# Substitutions in a nanobody against a HicB-like antitoxin

The target was a HicB-like antitoxin domain-containing protein from Pseudomonadota.

Target sequence: MHLRELLAIPYLLEAEAVEREPGEWLIRLTYPELQGCAAEGAVVEHALRDLERRRIDIIVGLVEQGRLPPIPRQPLATSDPVWTVRDLGLSERVTARLTTSNP

Starting nanobody, numbered sequentially along the chain: QVQLVESGGGMVQPGGSLRLSCAASGFYFHLNFMSWVRRAPGKGPEWVSTIDGYNGSTSYADSVKGRFTISRDNAKNTLYLQMNSLKPEDTALYYCATDIFTIRGSEKHWGQGTQVTVSS

The predicted pose of the binder on its target:
């Protein structure tokens, strides 16, 4: 399975409001099916972008270790991860792996 | 399984410094959010600080901002809390904590704690 397909796996998104000090709320976003994939922030849009950066980096890291991420559902066929990786400002290392074939 | 072991507590005078350590295992240390939480005598738990294991961003309770610094060493799987300008109100049992998220819900983990006592 190619990296493009692994980055198109749809994971269950969970959201939780967290209050650490009175009146100070954060949103916590997680993909519980992908261990370690969580982001927190006061602005939901920023937390969502951070969560996606983390998802991509976790999956790429597993592949670099010769491992597969969990596959709870089939990858989505219409994803374009190259554009998403660039939009999120992820490293050129990640982008290069998506623009070259890698079995 | 998840293990968290705090150390480095002790007795210091007001204005002193201590560095707490938390040895961690059994989860992806470099990805998880990790926190320090303290419990003063007769009080419930109070959040102190959090570090995002992925990008290193940090946050602090207002009561400790500018005095405490959270940090980590991924190679040693160790979390730190540098505590400066200590006050008597910082006296507490300090725990390191993390959450593990599963499809069945979050699992909260913390260690046995390390005692910090600030007194003359």
């Amino acid at each position: 399975m190619h990296l493009r397909e692994l980055l198109a796996i749809p994971y269950l998104l969970e959201a939780e409001a967290v209050e650490r000090e009175p009146g100070e709320w954060l949103i916590r976003l997680t993909y519980p099916e992908l261990q370690g994939c969580a982001a927190e922030g006061a602005v939901v849009e920023h937390a969502l972008r951070d969560l996606e950066r983390r998802r991509i980096d976790i999956i790429v890291g597993l592949v670099e270790q010769g491992r597969l991420p969990p596959i709870p559902r089939q990858p989505l066929a219409t994803s374009d991860p190259v554009w998403t990786v660039r939009d999120l400002g992820l490293s050129e290392r990640v982008t290069a792996r998506l623009t070259t074939s890698n079995p | 399984q998840v293990q968290l072991v705090e150390s480095g507590g002790g007795m210091v005078q007001p204005g002193g410094s201590l560095r707490l350590s938390c040895a961690a295992s059994g989860f992806y240390f470099h990805l998880n959010f990790m926190s320090w939480v303290r419990r003063a005598p007769g009080k419930g738990p109070e959040w102190v600080s959090t570090i995002d294991g992925y990008n290193g961003s940090t946050s602090y309770a207002d009561s400790v901002k500018g005095r405490f610094t959270i940090s980590r060493d991924n190679a040693k799987n160790t979390l730190y809390l540098q505590m400066n300008s200590l006050k008597p109100e910082d006296t507490a049992l300090y725990y390191c904590a993390t959450d593990i998220f599963t499809i069945r819900g979050s699992e909260k983990h913390w260690g046995q704690g390390t005692q910090v006592t600030v007194s003359s």

All structures and binding outcomes described here were computed, not measured.

Round 1. Changing aspartate 99 to serine in the binder's CDR3 loop made predicted binding far weaker. Asp99 had formed a salt bridge with target Arg28, which a short, neutral serine could not supply. The variant could not be placed reliably on the target, suggesting that the charge pair served as an anchor.

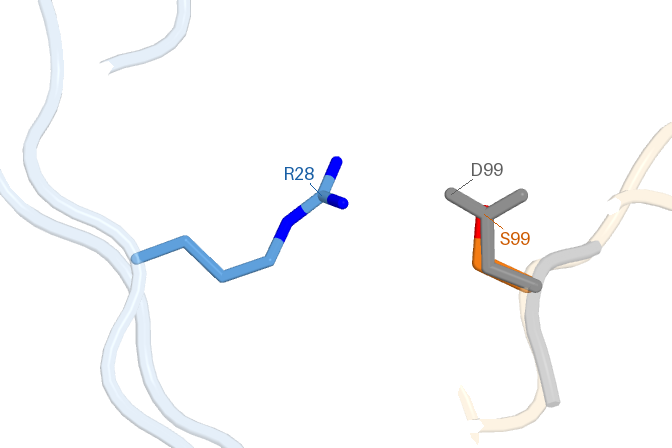
Aspartate 99 (gray) to serine (orange), overlaid on the earlier pose, with target Arg28 in blue. Here and below, any dashes link polar atoms that lie close in one sampled model; the text goes by what most predictions agree on, which may be fewer bonds.

Round 2. The substitution of aspartate 99 to valine, again in the starting design, was expected to reduce affinity greatly. No dependable binding pose emerged. A hydrophobic side chain apparently replaced the charge facing target Arg28 no better than a polar one had.

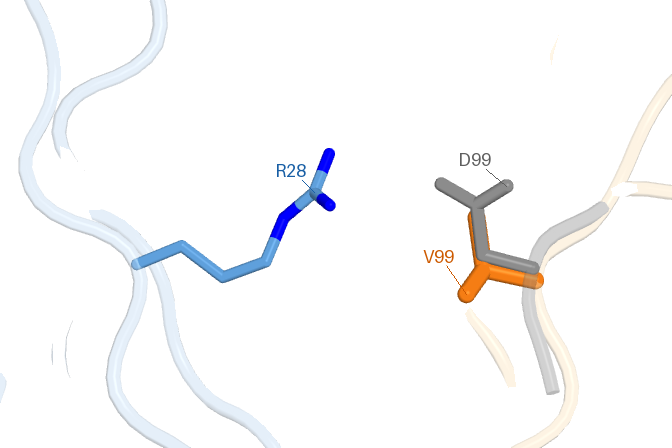
Aspartate 99 to valine, overlaid on the earlier pose beside target Arg28.

Round 3. In CDR1, tyrosine 28 to proline gave stronger predicted binding, and this variant became the running best. Both residues rested against target Gln35, so the contacts did not explain the gain. Proline restricts the backbone and may have steadied the loop.

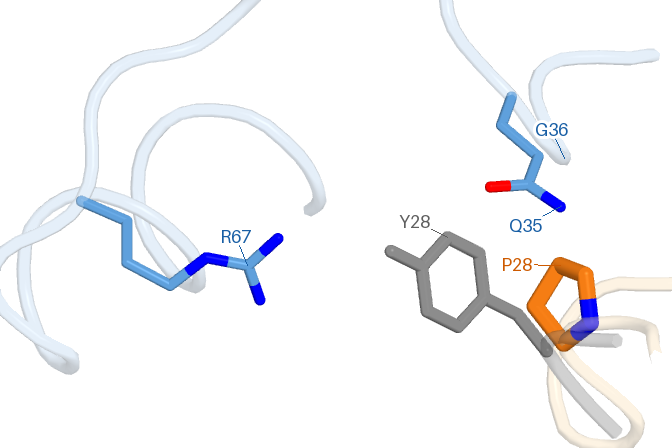
Tyrosine 28 to proline, with target Gln35, Gly36 and Arg67.

Round 4. The framework substitution threonine 50 to tryptophan was expected to reduce affinity. Tryptophan lay against target Arg20 as threonine had, without finding another partner. Its much larger ring may have been difficult to accommodate there.

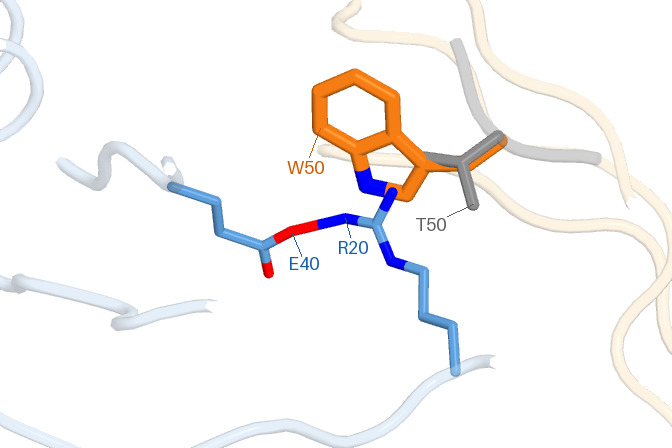
Threonine 50 to tryptophan, with target Arg20 and Glu40.

Round 5. Two CDR3 substitutions, phenylalanine 101 to tyrosine and arginine 104 to glycine, together strengthened predicted binding and were carried forward. Tyr101 preserved the ring's packing against target Arg28, Thr30 and Ala38. Whereas Arg104 had made no lasting contact, Gly104 formed a backbone hydrogen bond with target Glu14. Binder Ile103 also reached target Leu12, and binder Ser106 gained a backbone hydrogen bond to target Glu16. Glycine may have let the loop settle closer, but neither substitution was tested alone.

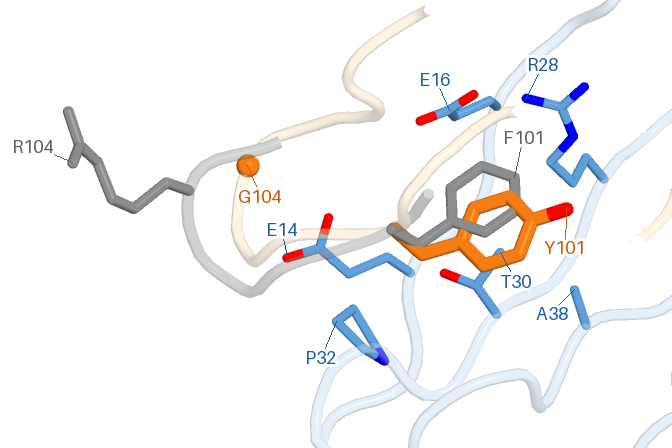
Phenylalanine 101 to tyrosine and arginine 104 to glycine, with target Glu14, Glu16, Arg28, Thr30, Pro32 and Ala38.

Round 6. With tyrosine 101 to serine, predicted binding was far weaker than for the running best. Of the ring's target partners, serine retained Thr30 but lost Arg28 and Ala38. The binder shifted, breaking its Asp99 salt bridge to target Arg28 and its Ser59 hydrogen bond to target Arg20. The ring therefore seemed to hold the wider interface in register.

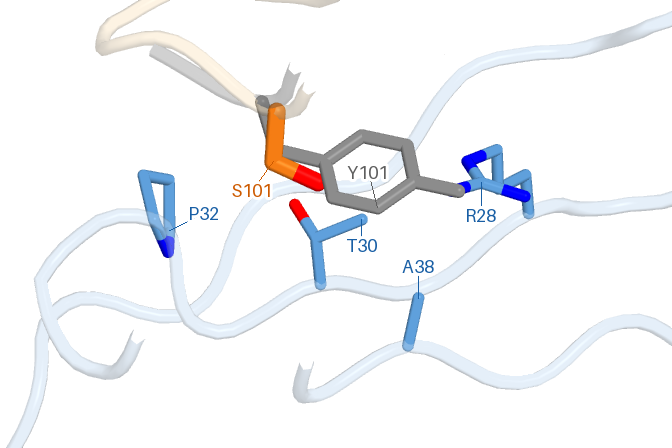
Tyrosine 101 to serine, with target Arg28, Thr30, Pro32 and Ala38.

Round 7. Changing proline 28 to aspartate weakened predicted binding. Aspartate only grazed target Gln35, where proline had packed, and lacked proline's backbone restraint. Farther away, binder Ser106 lost its bond to target Glu16, while binder Tyr101 gained a hydrogen bond to target Arg28 and binder Ile103 met target Glu33. Those additions evidently did not compensate.

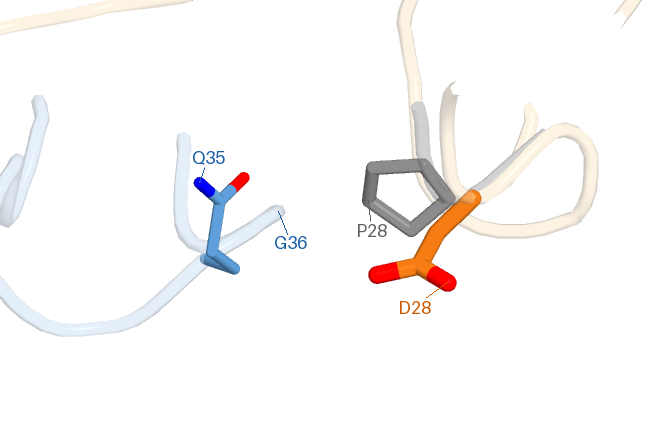
Proline 28 to aspartate, with target Gln35 and Gly36.

Round 8. Phenylalanine 33 to arginine, in CDR1, was expected to reduce affinity sharply. The phenyl ring had covered target Ala38, Ala39 and Glu40, and the variant had no well-defined pose. Despite the nearby glutamate, a flexible cation seemed poorly suited to this partly nonpolar patch.

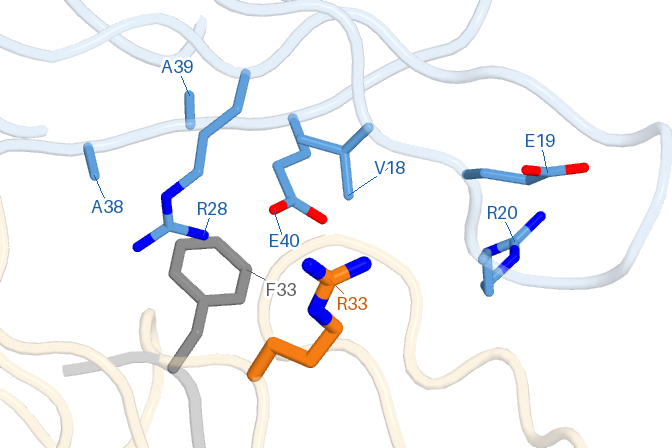
Phenylalanine 33 to arginine, with target residues including Arg20, Arg28, Ala38, Ala39 and Glu40.

Round 9. Isoleucine 103 to tyrosine left predicted binding essentially unchanged and was not retained. Tyrosine kept the contact with target Leu12, extended to Pro32 and Glu33, and hydrogen-bonded to the latter. Binder Tyr101 also reached target Gly36. A broader set of contacts thus brought no evident advantage.

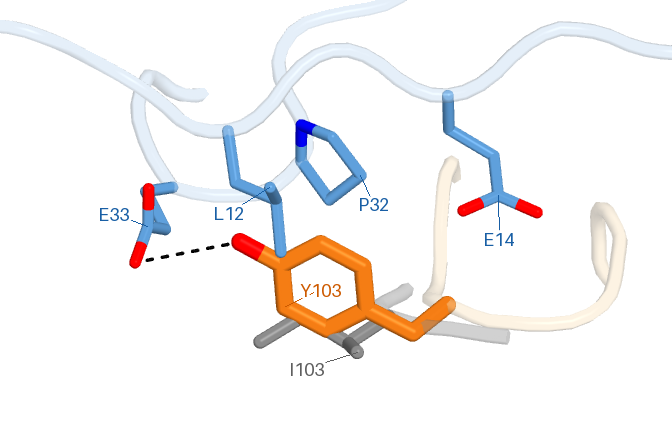
Isoleucine 103 to tyrosine, with target Leu12, Glu14, Pro32 and Glu33.

Round 10. When proline 28 to aspartate was combined with isoleucine 103 to tyrosine, predicted binding was far weaker. Asp28 again scarcely met target Gln35, and binder Ser106 lost its bond to target Glu16. Tyr103 now packed only against target Leu12. The pair fared worse than either substitution alone, suggesting that their effects were not independent.

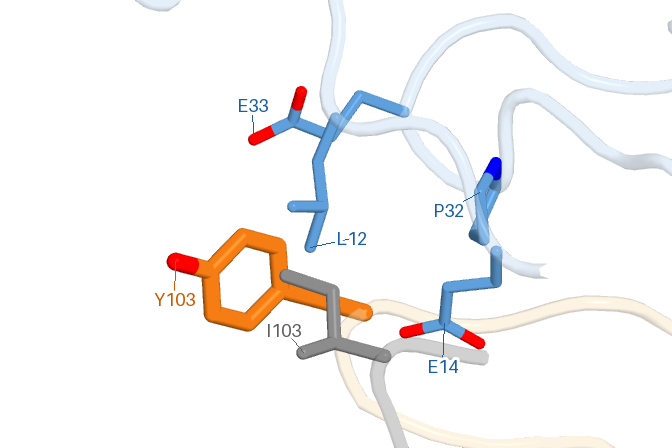
Isoleucine 103 to tyrosine in the double variant, with target Leu12, Glu14, Pro32 and Glu33.

Round 11. In CDR3, threonine 102 to tryptophan was expected to reduce affinity. Both residues only brushed target Glu14 and Pro32, so the large ring added little packing of its own. Binder Tyr101 gained a hydrogen bond to target Arg28 and binder Ile103 met target Glu33, while the Ser106 bond to target Glu16 disappeared. These mixed changes offered no clear explanation.

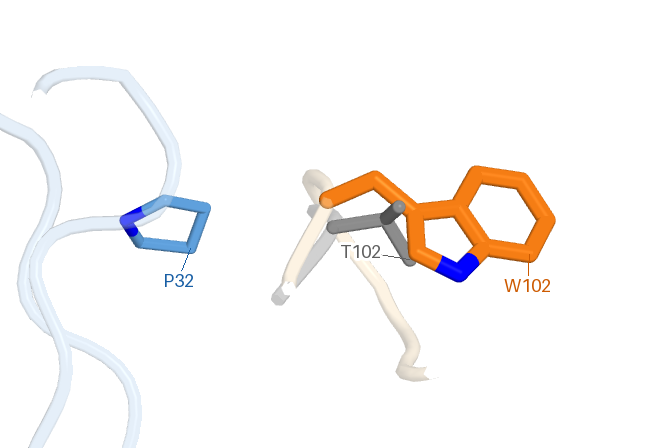
Threonine 102 to tryptophan, with target Pro32.

Round 12. Tyrosine 101 to methionine made predicted binding weaker. Methionine kept target Thr30 but left Arg28 and Ala38 for Pro32, Gln35, Gly36 and Cys37, and binder Ser106 lost its bond to target Glu16. The penalty was smaller than with serine, suggesting that hydrophobic bulk partly replaced the ring, although it offered no flat face to the arginine.

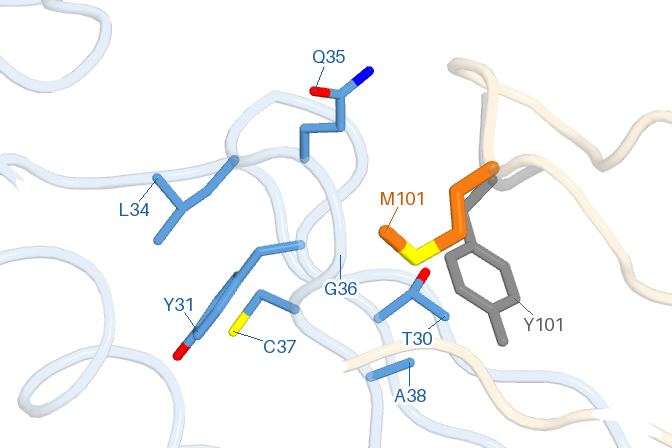
Tyrosine 101 to methionine, with target residues including Thr30, Gln35, Gly36 and Cys37.

Round 13. After isoleucine 103 to valine, predicted binding was about the same, and the running best stood. The smaller side chain still reached target Leu12, and binder Tyr101 added a contact with target Pro32. Binder Ser106 lost its bond to target Glu16 here too, so that loss alone probably did not explain the earlier setbacks.

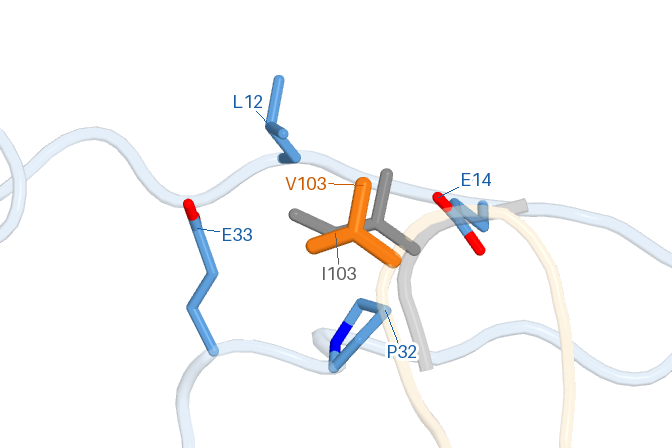
Isoleucine 103 to valine, with target Leu12, Glu14, Pro32 and Glu33.

Round 14. Pairing aspartate 99 to tryptophan with tyrosine 101 to methionine was expected to reduce affinity greatly. Trp99 lay against target Arg28 and Thr30 but could form no salt bridge, and Met101 sat as in round 12. Binder Leu31 and Thr50 also parted from target Ile58 and Arg20, respectively. Since methionine alone had cost less, removing the aspartate probably deepened the loss.

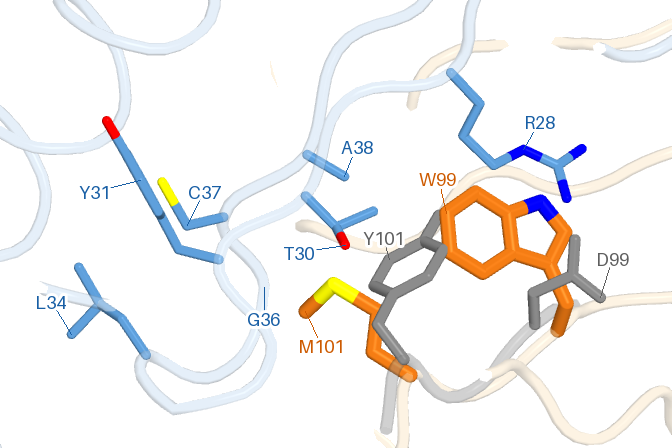
Aspartate 99 to tryptophan and tyrosine 101 to methionine, with target residues including Arg28, Thr30, Gly36 and Cys37.

Round 15. Threonine 102 to isoleucine had no appreciable effect on predicted affinity and was set aside. Like threonine, isoleucine made only glancing contact with target Glu14 and Pro32. Neighboring contacts changed as in round 11, with binder Tyr101 additionally meeting target Pro32.

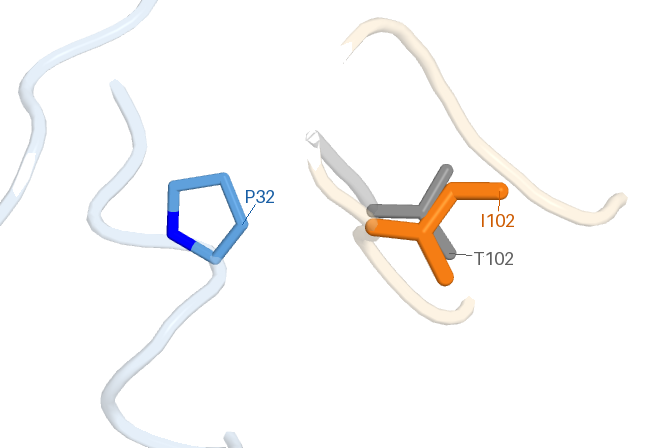
Threonine 102 to isoleucine, with target Pro32.

Round 16. In CDR2, aspartate 52 to glutamine left predicted binding far weaker. Asp52 had formed a salt bridge with Arg54 on a target helix, and the variant could not be positioned with confidence. Glutamine can hydrogen-bond but is longer and uncharged, so this pair appeared to be a second electrostatic anchor.

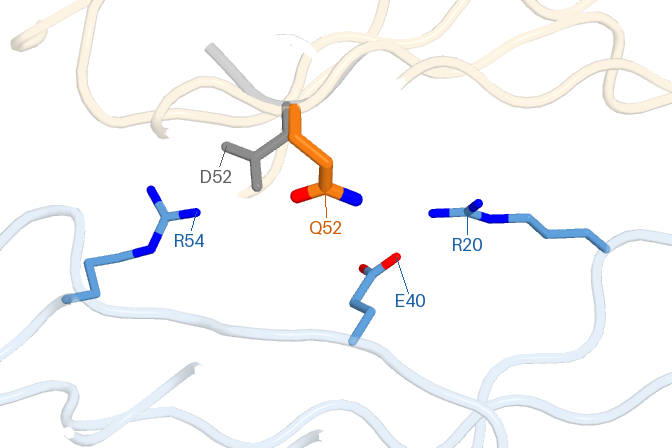
Aspartate 52 to glutamine, overlaid on the earlier pose, with target Arg20, Glu40 and Arg54.

Round 17. Phenylalanine 33 to tyrosine and isoleucine 103 to phenylalanine together left predicted binding about level, and neither was kept. Tyr33 exchanged target Ala38 for Arg54 and hydrogen-bonded to that arginine and the Glu40 backbone. Phe103 spread from target Leu12 to Glu14, Pro32 and Glu33. The cost of stripping water from polar groups may have offset the new interactions, though the two substitutions' effects could not be separated.

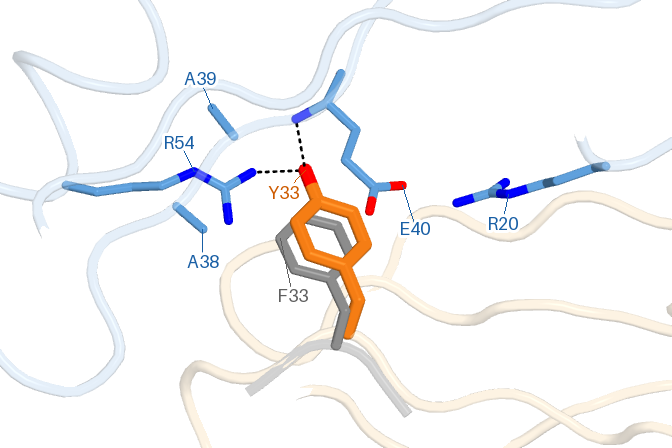
Phenylalanine 33 to tyrosine, with target Arg20, Ala38, Ala39, Glu40 and Arg54.

Round 18. Threonine 102 to arginine was expected to enhance affinity, and the variant became the running best. Arginine itself only skimmed target Glu14 and Pro32, as threonine had. However, binder Tyr101 gained packing against target Gly36, and binder Ile103 against target Pro32 and Glu33. The benefit may have come from better seating of the loop or from longer-range attraction to the target's glutamates.

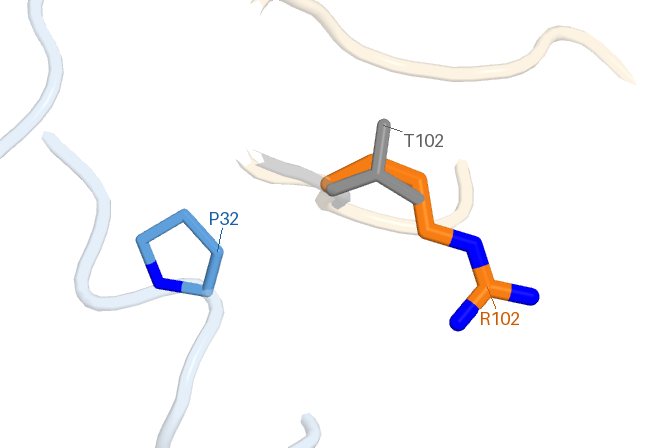
Threonine 102 to arginine, with target Pro32.

The round 18 variant was the best overall, with far stronger predicted binding than the starting design. It carried tyrosine 28 to proline, phenylalanine 101 to tyrosine, threonine 102 to arginine and arginine 104 to glycine.

Final sequence: QVQLVESGGGMVQPGGSLRLSCAASGFPFHLNFMSWVRRAPGKGPEWVSTIDGYNGSTSYADSVKGRFTISRDNAKNTLYLQMNSLKPEDTALYYCATDIYRIGGSEKHWGQGTQVTVSS

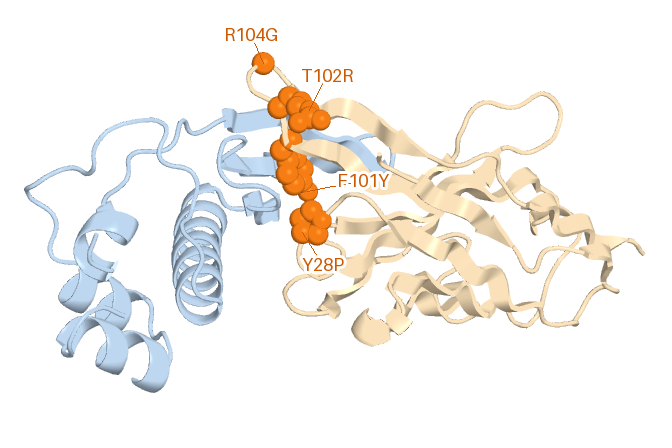
The final complex, with the target in pale blue, the binder in pale orange and side chains differing from the start as orange spheres.

Against this target, the predictions favored a binder with two acidic anchors and two aromatic contacts. Binder Asp99 and Asp52 paired with target Arg28 and Arg54, respectively. A ring at binder position 33 covered the target strand around Ala39, and another at 101 lay across target Arg28, Thr30 and Ala38. Binder Leu31, Trp47, Tyr54, Ser59 and Asp62 also made contacts, but their preferences went untested.

Around that core, the predictions favored proline at binder position 28, threonine over tryptophan at 50, arginine at 102, and glycine at 104 in company with Tyr101. Position 103 tolerated several aliphatic or aromatic side chains, all of which touched target Leu12. The changes to avoid were neutralizing either anchor, removing either ring, placing aspartate at 28, and introducing tryptophan at 50 or 102. Additional contacts alone were an unreliable guide to stronger predicted binding.